# Side-chain changes in a minibinder against a Geobacillus deacetylase

The starting design is a 65-residue minibinder that lays its first and third helices against NAD-dependent protein deacetylase 2 from Geobacillus kaustophilus. All structures and binding effects here are computed, not measured.

Target sequence: MDQIRQLAQWIKEANTIAVLTGAGMSTESGIPDFRSENGLYAQEDNVEYYLSEYYYKKDPVDFWRRFKRMFSLKMMGGFAPNDGHRFLRWLEEMGKTVTILTQNIDGLHTKAGSTNVIELHGTLQTATCPSCGNKYDLSFINRHEVPRCEKCQTIVKPDVVLFGGLVPRMEEAFAAAAASDLLLAMGTSLEVAPVNQIPFYVAAESPATRKVLINKTATRMDGMFDLVIYGGIGKTVASVRKQIQAE

Starting binder: SNNTLSWRKEKGGLIEILKRLAKQYSGDNRKEVLRLIEEISASDASIDELEDMVIDIFQRLKARQ

Co-folded model of the target and the binder:
């Protein structure tokens, strides 16, 4: 049985699917991988310092000027979901319980209509007032050089996980993955903890859960997966969807 | 970079996972996992090297089933 047919069969058998996604999920939408050789982190001095919890607290005005430049926030509202995002929404529409555990901050899973999305590194789409909890969307953020809460006048904090910050909802993410019939990892090299520990945790806690990786290139973690498919995300999910629909 | 989870004291997360793995086994297989926990606890190896050791024991235990 070829890899596409095998994955299609496991999806058809599954009731609950946990999906772990990384930067490779969104490159087909035109969003650069910020950690790549030509990405933001390679081209800026001292990124870990300037995008840290410490720096936000020390100089929030300069933090916002750097943050907006580094992530090109004016452009982020213009990106659209791709076939990878739409495939996951389609699985949910077919009646699967789909929980997405994403390292991405672009908001494209939600924009594609997926309803159970855990944004492990937060999102570029909103900021929150640290005093009152009011949230502000990207349109508001982009209208102000340094966005302030309209109630409290406090400079708002972007909802992206900063260096030195806690990764939200990781216990919930581990639990959802271990409770699933199928763990599907898509477009991730699995190099960054704690998210890269999800396959280890599932193997230990729920050994019956099938684990599949779809990625353009090999990773050090390939041996933890029952099936590894090398290829572009959009092409792969199109083939899988075709196989599911033919049966 | 340190943008990993707060419970990502790198060895600590792996050790906790291995303790859960040990509970799935008995006899010599369980002892092998417990031995790896001791080895990792004492090791100065890089996180990548420790992860490779964990991948290896998962593969070996799976092959025996």
């Amino acid at each position: 049985m070829d890899q596409i047919r095998q994955l299609a069969q496991w999806i058809k058998e599954a009731n609950t699917i946990a999906v772990l996604t990384g930067a490779g999920m969104s490159t087909e939408s035109g969003i650069p991988d910020f950690r790549s050789e030509n990405g933001l982190y390679a081209q800026e001095d001292n990124v870990e310092y300037y995008l840290s919890e410490y720096y936000y607290k020390k100089d929030p005005v300069d933090f916002w000027r750097r943050f907006k430049r580094m992530f090109s926030l004016k452009m982020m509202g213009g990106f659209a979901p791709n076939d990878g995002h739409r495939f996951l929404r389609w699985l949910e529409e077919m009646g699967k319980t789909v929980t997405i555990l994403t390292q991405n901050i672009d908001g494209l899973h939600t924009k594609a209509g997926s309803t159970n999305v855990i944004e492990l590194h937060g999102t570029l789409q909103t900021a929150t007032c640290p005093s009152c909890g009011n949230k502000y969307d990207l349109s508001f953020i982009n209208r102000h050089e340094v966005p302030r809460c309209e109630k409290c006048q406090t400079i708002v904090k972007p909802d992206v996980v900063l260096f030195g910050g806690l990764v939200p909802r990781m216990e919930e993410a581990f639990a959802a993955a271990a409770a699933s019939d199928l763990l599907l990892a898509m477009g991730t090299s699995l190099e960054v903890a704690p998210v890269n520990q999800i396959p280890f945790y599932v193997a230990a806690e729920s050994p019956a859960t099938r684990k599949v990786l779809i990625n353009k290139t090999a990773t050090r973690m390939d041996g933890m997966f029952d099936l590894v498919i090398y290829g572009g995300i959009g092409k792969t999910v199109a083939s899988v969807r075709k196989q599911i629909q033919a049966e | 970079s340190n943008n990993t989870l707060s419970w990502r004291k790198e060895k600590g997360g792996l050790i906790e996972i291995l303790k859960r793995l040990a509970k799935q086994y008995s006899g010599d297989n369980r002892k092998e996992v417990l031995r790896l926990i001791e080895e990792i606890s004492a090791s100065d190896a890089s996180i990548d090297e420790l992860e490779d050791m964990v991948i290896d024991i998962f593969q070996r235990l799976k092959a025996r089933q």

The binder's Leu14, Ile17, Val54, Ile55 and Phe58 gather around the target's Phe200 in a hydrophobic cluster, while its Trp7 rests on target Phe174. Charged pairs add to this core. Binder Asp48, Glu51 and Asp52 all form salt bridges with target Arg220, and binder Arg20 and Lys62 pair with target Glu205 and Asp226, respectively.

Each step alters the working design, meaning the best one so far, and is judged against it.

## Glycine 13 to threonine, phenylalanine 58 to tryptophan

The changes are glycine 13 to threonine and phenylalanine 58 to tryptophan, and the predicted hold on the target is neither tighter nor looser.

In helix 1, Thr13 leans on target Gln197, which glycine only grazes. In helix 3, Trp58 reaches target Lys211 but gives up Phe200 and Ala204. The binder shifts, and its Leu14 also leaves Phe200. Gains and losses may cancel, though the two changes cannot be judged separately. Neither is kept.

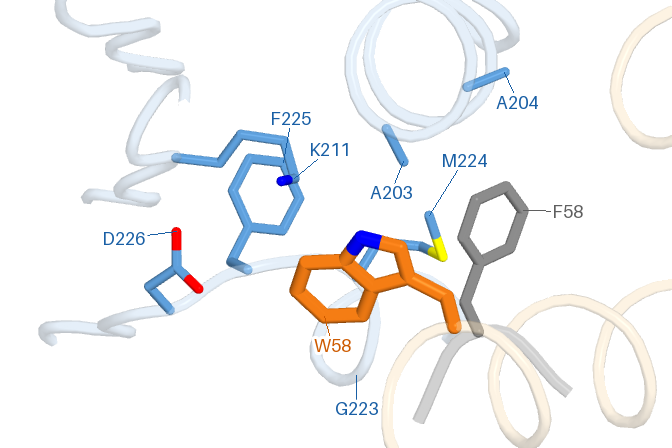
Phenylalanine 58 (gray) to tryptophan (orange), with target residues including Ala203, Lys211 and Met224 in blue. Here and below, any dashes link polar atoms that lie close in one sampled model; some don't hold up in repeat predictions, and the text doesn't count them.

## Serine 6 to valine, aspartate 48 to arginine

Serine 6 to valine with aspartate 48 to arginine: a far better binder, by prediction.

Neither residue at position 6, in helix 1, makes a lasting target contact. In helix 3, Arg48 trades aspartate's salt bridge with target Arg220 for one with target Glu191, while its backbone still hydrogen-bonds to Arg220. The new pairing plausibly outweighs the cost of bringing two positive charges together, but this step alone cannot assign the credit. Both changes enter the working design.

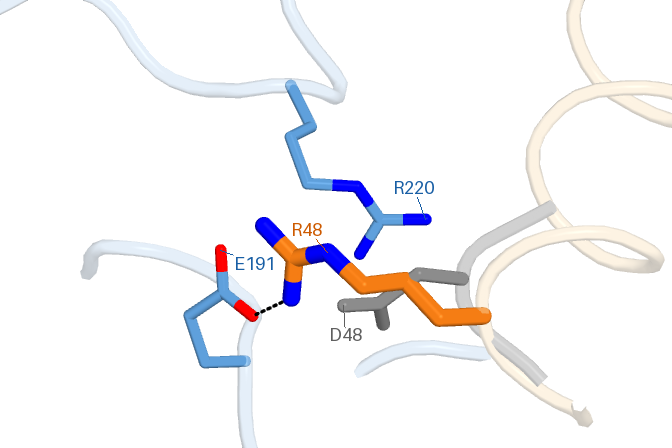
Aspartate 48 to arginine, beside target Glu191 and Arg220.

## Glutamate 51 to serine

With glutamate 51 changed to serine, predicted binding weakens.

From helix 3, Glu51 hydrogen-bonds to the target's Asn196, lies against Phe200 and pairs with Arg220. Serine manages only a brush with Phe200, probably because it is too short and carries no charge. New contacts near the binder's N-terminus do not appear to compensate, and Glu51 stays.

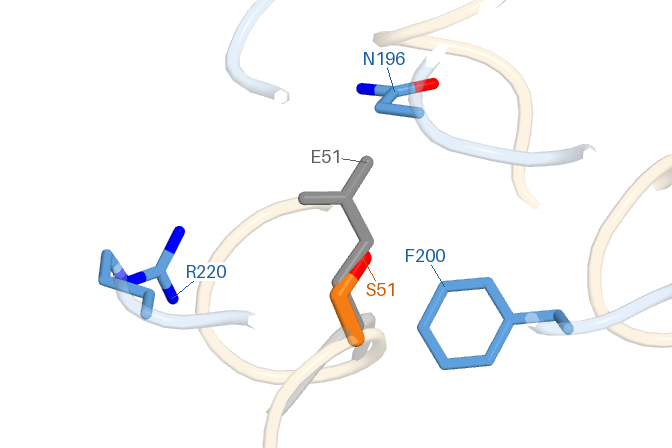
Glutamate 51 to serine, with target Asn196, Phe200 and Arg220.

## Leucine 21 to tryptophan

If leucine 21 is changed to tryptophan, the binder is expected to bind about as well as before.

Either side chain meets target Ala204 from helix 1, so the larger ring finds no new partner. As the binder shifts, its Thr4 gains backbone hydrogen bonds with target Gly164 and Gly165, while its Phe58 loses Phe200 and Ala204. Leucine remains.

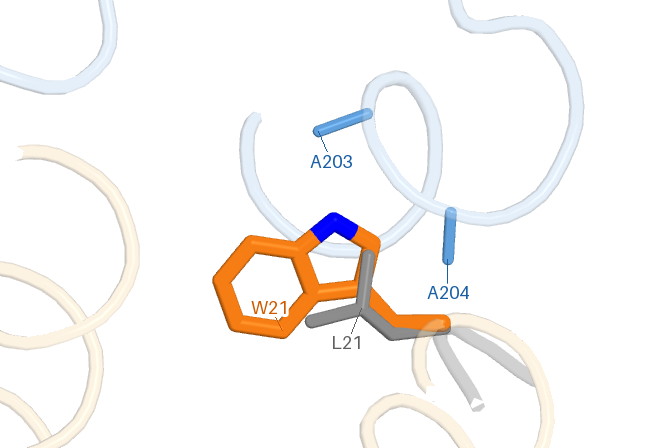
Leucine 21 to tryptophan, near target Ala203 and Ala204.

## Arginine 48 to aspartate

When arginine 48 is returned to aspartate, the modelled complex is far weaker.

The bridge to target Glu191 disappears, leaving Asp48 only its backbone hydrogen bond to Arg220. The binder moves, and its Lys62 parts from target Asp226. Because Val6 is still present, this comparison points to arginine as the main source of the earlier gain. Arg48 stays.

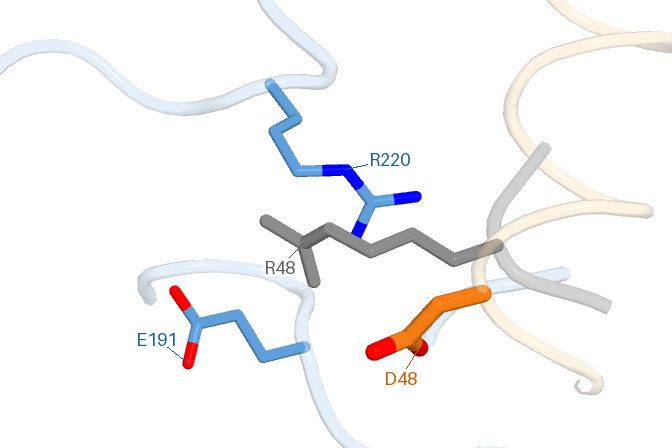
Arginine 48 to aspartate, with target Glu191 and Arg220.

## Glycine 13 to glutamate

Built from the working design, the glycine 13 to glutamate variant is probably the weaker binder in the prediction.

Glu13 fills space against target Phe174 and Gln197, and the binder shifts. Placing a carboxylate beside an aromatic ring, with no salt bridge to repay its lost water, may cost more than the packing provides. The change is dropped.

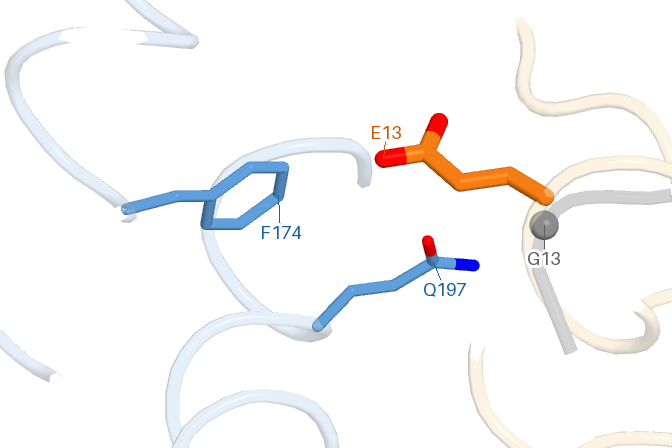
Glycine 13 to glutamate, beside target Phe174 and Gln197.

## Arginine 48 to asparagine

The change is arginine 48 to asparagine, and the computed hold on the target is far looser.

Asn48 hydrogen-bonds to target Arg220 through both backbone and side chain, but has no link to Glu191. Binder Leu21 also slips off target Ala204. Since asparagine is neutral, merely avoiding a negative charge here seems insufficient. The working design keeps arginine.

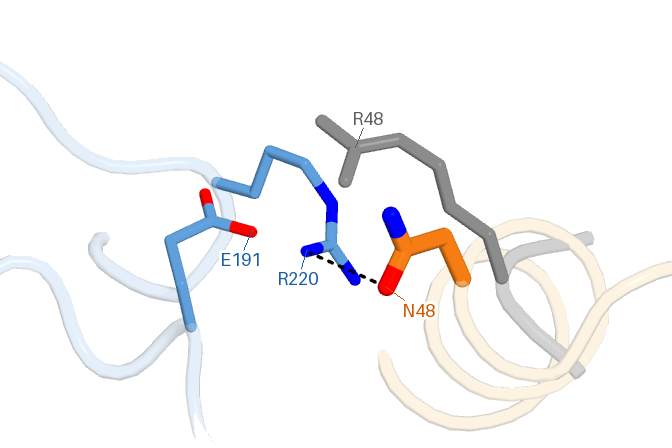
Arginine 48 to asparagine, with target Glu191 and Arg220.

## Arginine 48 to proline

Arginine 48 to proline: a worse binder, as modelled.

Pro48 preserves the packing and backbone hydrogen bond with target Arg220. Like aspartate and asparagine, it lacks the bridge to Glu191, which is the likely common cause of their losses. The contacts do not clearly explain why proline costs less. Arg48 is retained.

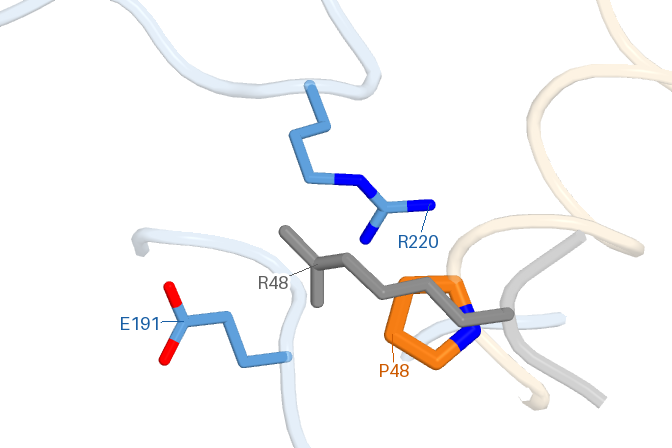
Arginine 48 to proline, with target Glu191 and Arg220.

## Lysine 62 to leucine

With lysine 62 changed to leucine, predicted binding holds steady.

Near the end of helix 3, leucine forfeits the salt bridge to target Asp226 and only skims Gly223. The binder shifts, bringing its Glu10 against target Ala193. The bridge may be worth little, as exposed ones often are, or new contacts may offset it. Lysine stays.

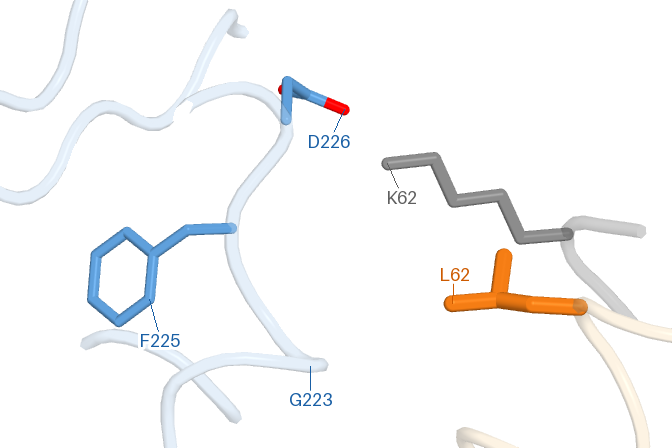
Lysine 62 to leucine, near target Gly223, Phe225 and Asp226.

## Leucine 14 to phenylalanine

If leucine 14 is changed to phenylalanine, the binder is expected to bind much the same.

Phe14 reaches from helix 1 to target Phe200, as leucine does. The binder adjusts, with its Ile17 losing target Tyr201 and its Ile55 losing target Met221. The extra bulk seems tolerated without benefit, and Leu14 remains.

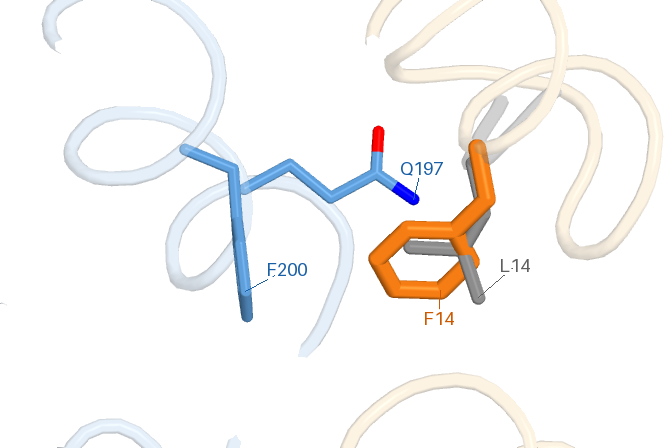
Leucine 14 to phenylalanine, with target Gln197 and Phe200.

## Glutamine 24 to phenylalanine, lysine 62 to histidine

When glutamine 24 to phenylalanine and lysine 62 to histidine are introduced together, the predicted complex is far weaker.

The binder docks differently. In helix 1, Gln24's hydrogen bond to the backbone of target Ala204 is gone, and Phe24 sits among target Glu171, Phe174 and Tyr201. His62 touches target Met224 in place of the Asp226 bridge. Leucine at 62 loses that bridge harmlessly, which casts suspicion on Phe24, but neither change is tested alone. Both are discarded.

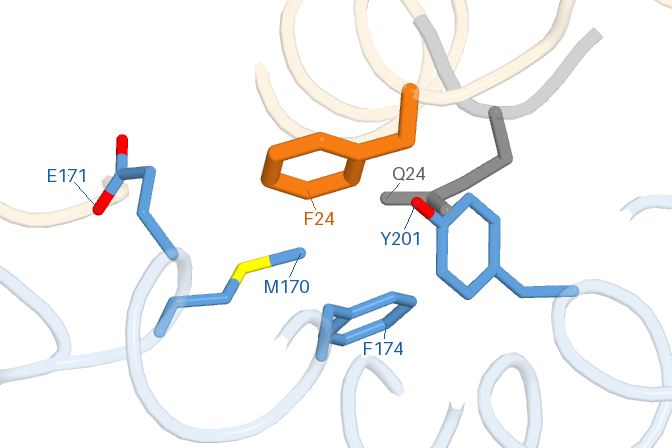
Glutamine 24 to phenylalanine, with the old binder laid onto the new pose near target Glu171, Phe174 and Tyr201.

## Leucine 14 to valine

Made from the working design, the leucine 14 to valine variant is predicted, with some doubt, to be the weaker binder.

Val14 has no stable contact with the target, and binder Ile17 loses target Tyr201. Leucine and phenylalanine both reach target Phe200, so valine appears too short for the job. Leucine is kept.

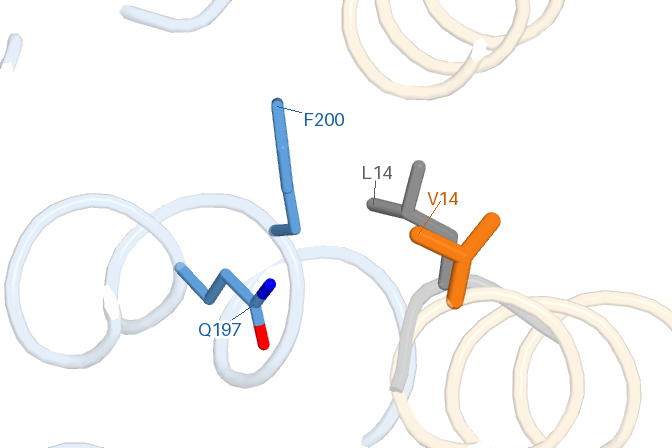
Leucine 14 to valine, with target Gln197 and Phe200.

## Isoleucine 55 to tyrosine

The change is isoleucine 55 to tyrosine, and the modelled hold on the target is tighter.

In helix 3, Tyr55 keeps isoleucine's contacts with target Phe200, Met221 and Met224. It also lies against Gly223 and hydrogen-bonds to its backbone. Adding a polar anchor while preserving hydrophobic packing likely explains the gain, even as binder Lys62 loses its salt bridge. Tyr55 joins the working design.

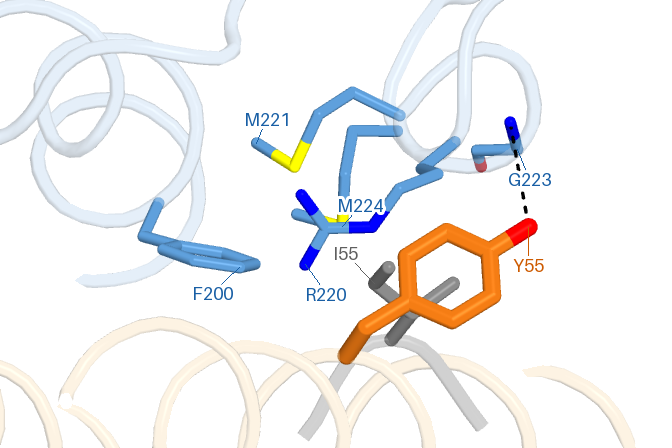
Isoleucine 55 to tyrosine, among target Phe200, Met221, Gly223 and Met224.

## Asparagine 2 to leucine, arginine 20 to valine

Asparagine 2 to leucine with arginine 20 to valine: a far worse binder, by prediction.

Position 2, in the binder's opening loop, has no settled contact before or after. In helix 1, Arg20 lies along target Tyr201 and forms a salt bridge with Glu205. Valine still touches Ala204 and Glu205 but loses both the bridge and Tyr201. That is the likelier cause, although Leu2 cannot be ruled out. Neither is carried forward.

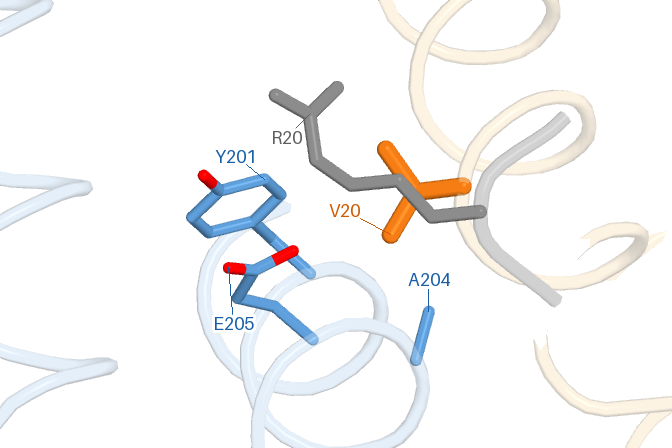
Arginine 20 to valine, with target Tyr201, Ala204 and Glu205.

## Glycine 13 to tyrosine

With glycine 13 changed to tyrosine, predicted binding improves greatly.

Where glycine hardly meets the target, Tyr13 nestles against its Met170, Glu171, Phe174 and Pro194 and hydrogen-bonds to Glu171. Binder Lys9 now pairs with that glutamate too, and binder Val6 meets target Gly165. An uncharged ring with a polar tip seems to suit this largely hydrophobic patch, which threonine and glutamate do not span. Tyr13 is adopted.

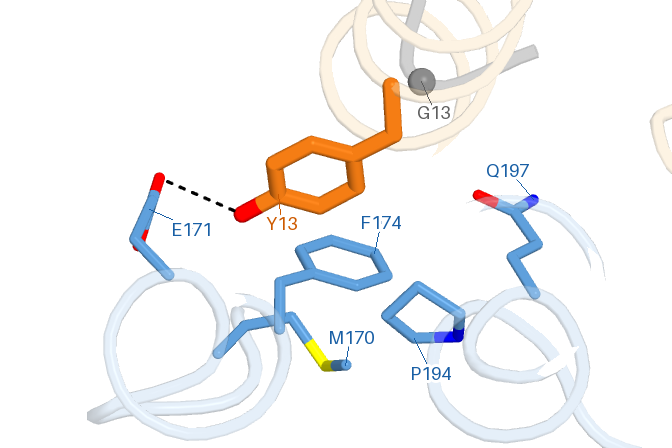
Glycine 13 to tyrosine, among target Met170, Glu171, Phe174 and Pro194.

## Phenylalanine 58 to isoleucine

If phenylalanine 58 is changed to isoleucine, the binder is expected to bind about equally well.

Ile58 holds on to target Phe200 and Met224 but loses Ala203 and Ala204. Binder Tyr55 drops its hydrogen bond, while binder Arg20 gains one to target Tyr201. The smaller hydrophobic side chain appears adequate but offers no advantage, so Phe58 stays.

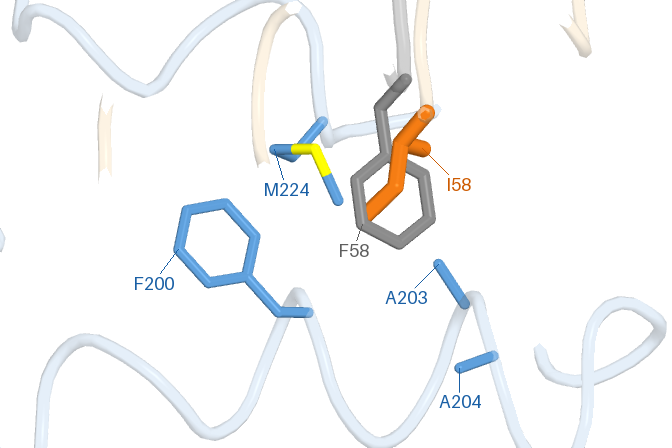
Phenylalanine 58 to isoleucine, with target Phe200, Ala203, Ala204 and Met224.

## The resulting design

The best design carries serine 6 to valine, glycine 13 to tyrosine, aspartate 48 to arginine and isoleucine 55 to tyrosine. It is predicted to bind far better than the start, with a confidently modelled interface.

Final binder: SNNTLVWRKEKGYLIEILKRLAKQYSGDNRKEVLRLIEEISASDASIRELEDMVYDIFQRLKARQ

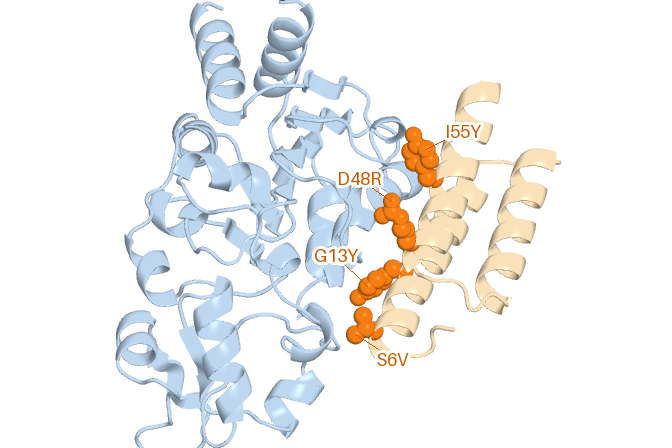
The whole final complex, with the target pale blue, the binder pale orange and side chains that differ from the start as orange spheres.

## What this target wants from a binder

The predictions favor a hydrophobic core around target Phe200, supplied by binder positions 14, 17, 54, 55 and 58. Position 14 seems to need at least leucine's reach, while 58 accepts phenylalanine or isoleucine. Tyrosine is favored at 13 and 55, where it combines packing with a hydrogen bond, to target Glu171 and the Gly223 backbone respectively.

Around that core, the predictions favor arginine at 48 facing target Glu191 and glutamate at 51 linking target Asn196 and Arg220. Binder Arg20 and Gln24 also look worth keeping, though that evidence comes from paired changes. The salt bridge from binder Lys62 appears dispensable.

The changes to avoid are those that give up the Glu191 pairing, shorten binder position 51 to serine or, less certainly, put valine at 14 or glutamate at 13. Extra bulk that finds no new partner, as at binder positions 14 and 21, brings no predicted gain.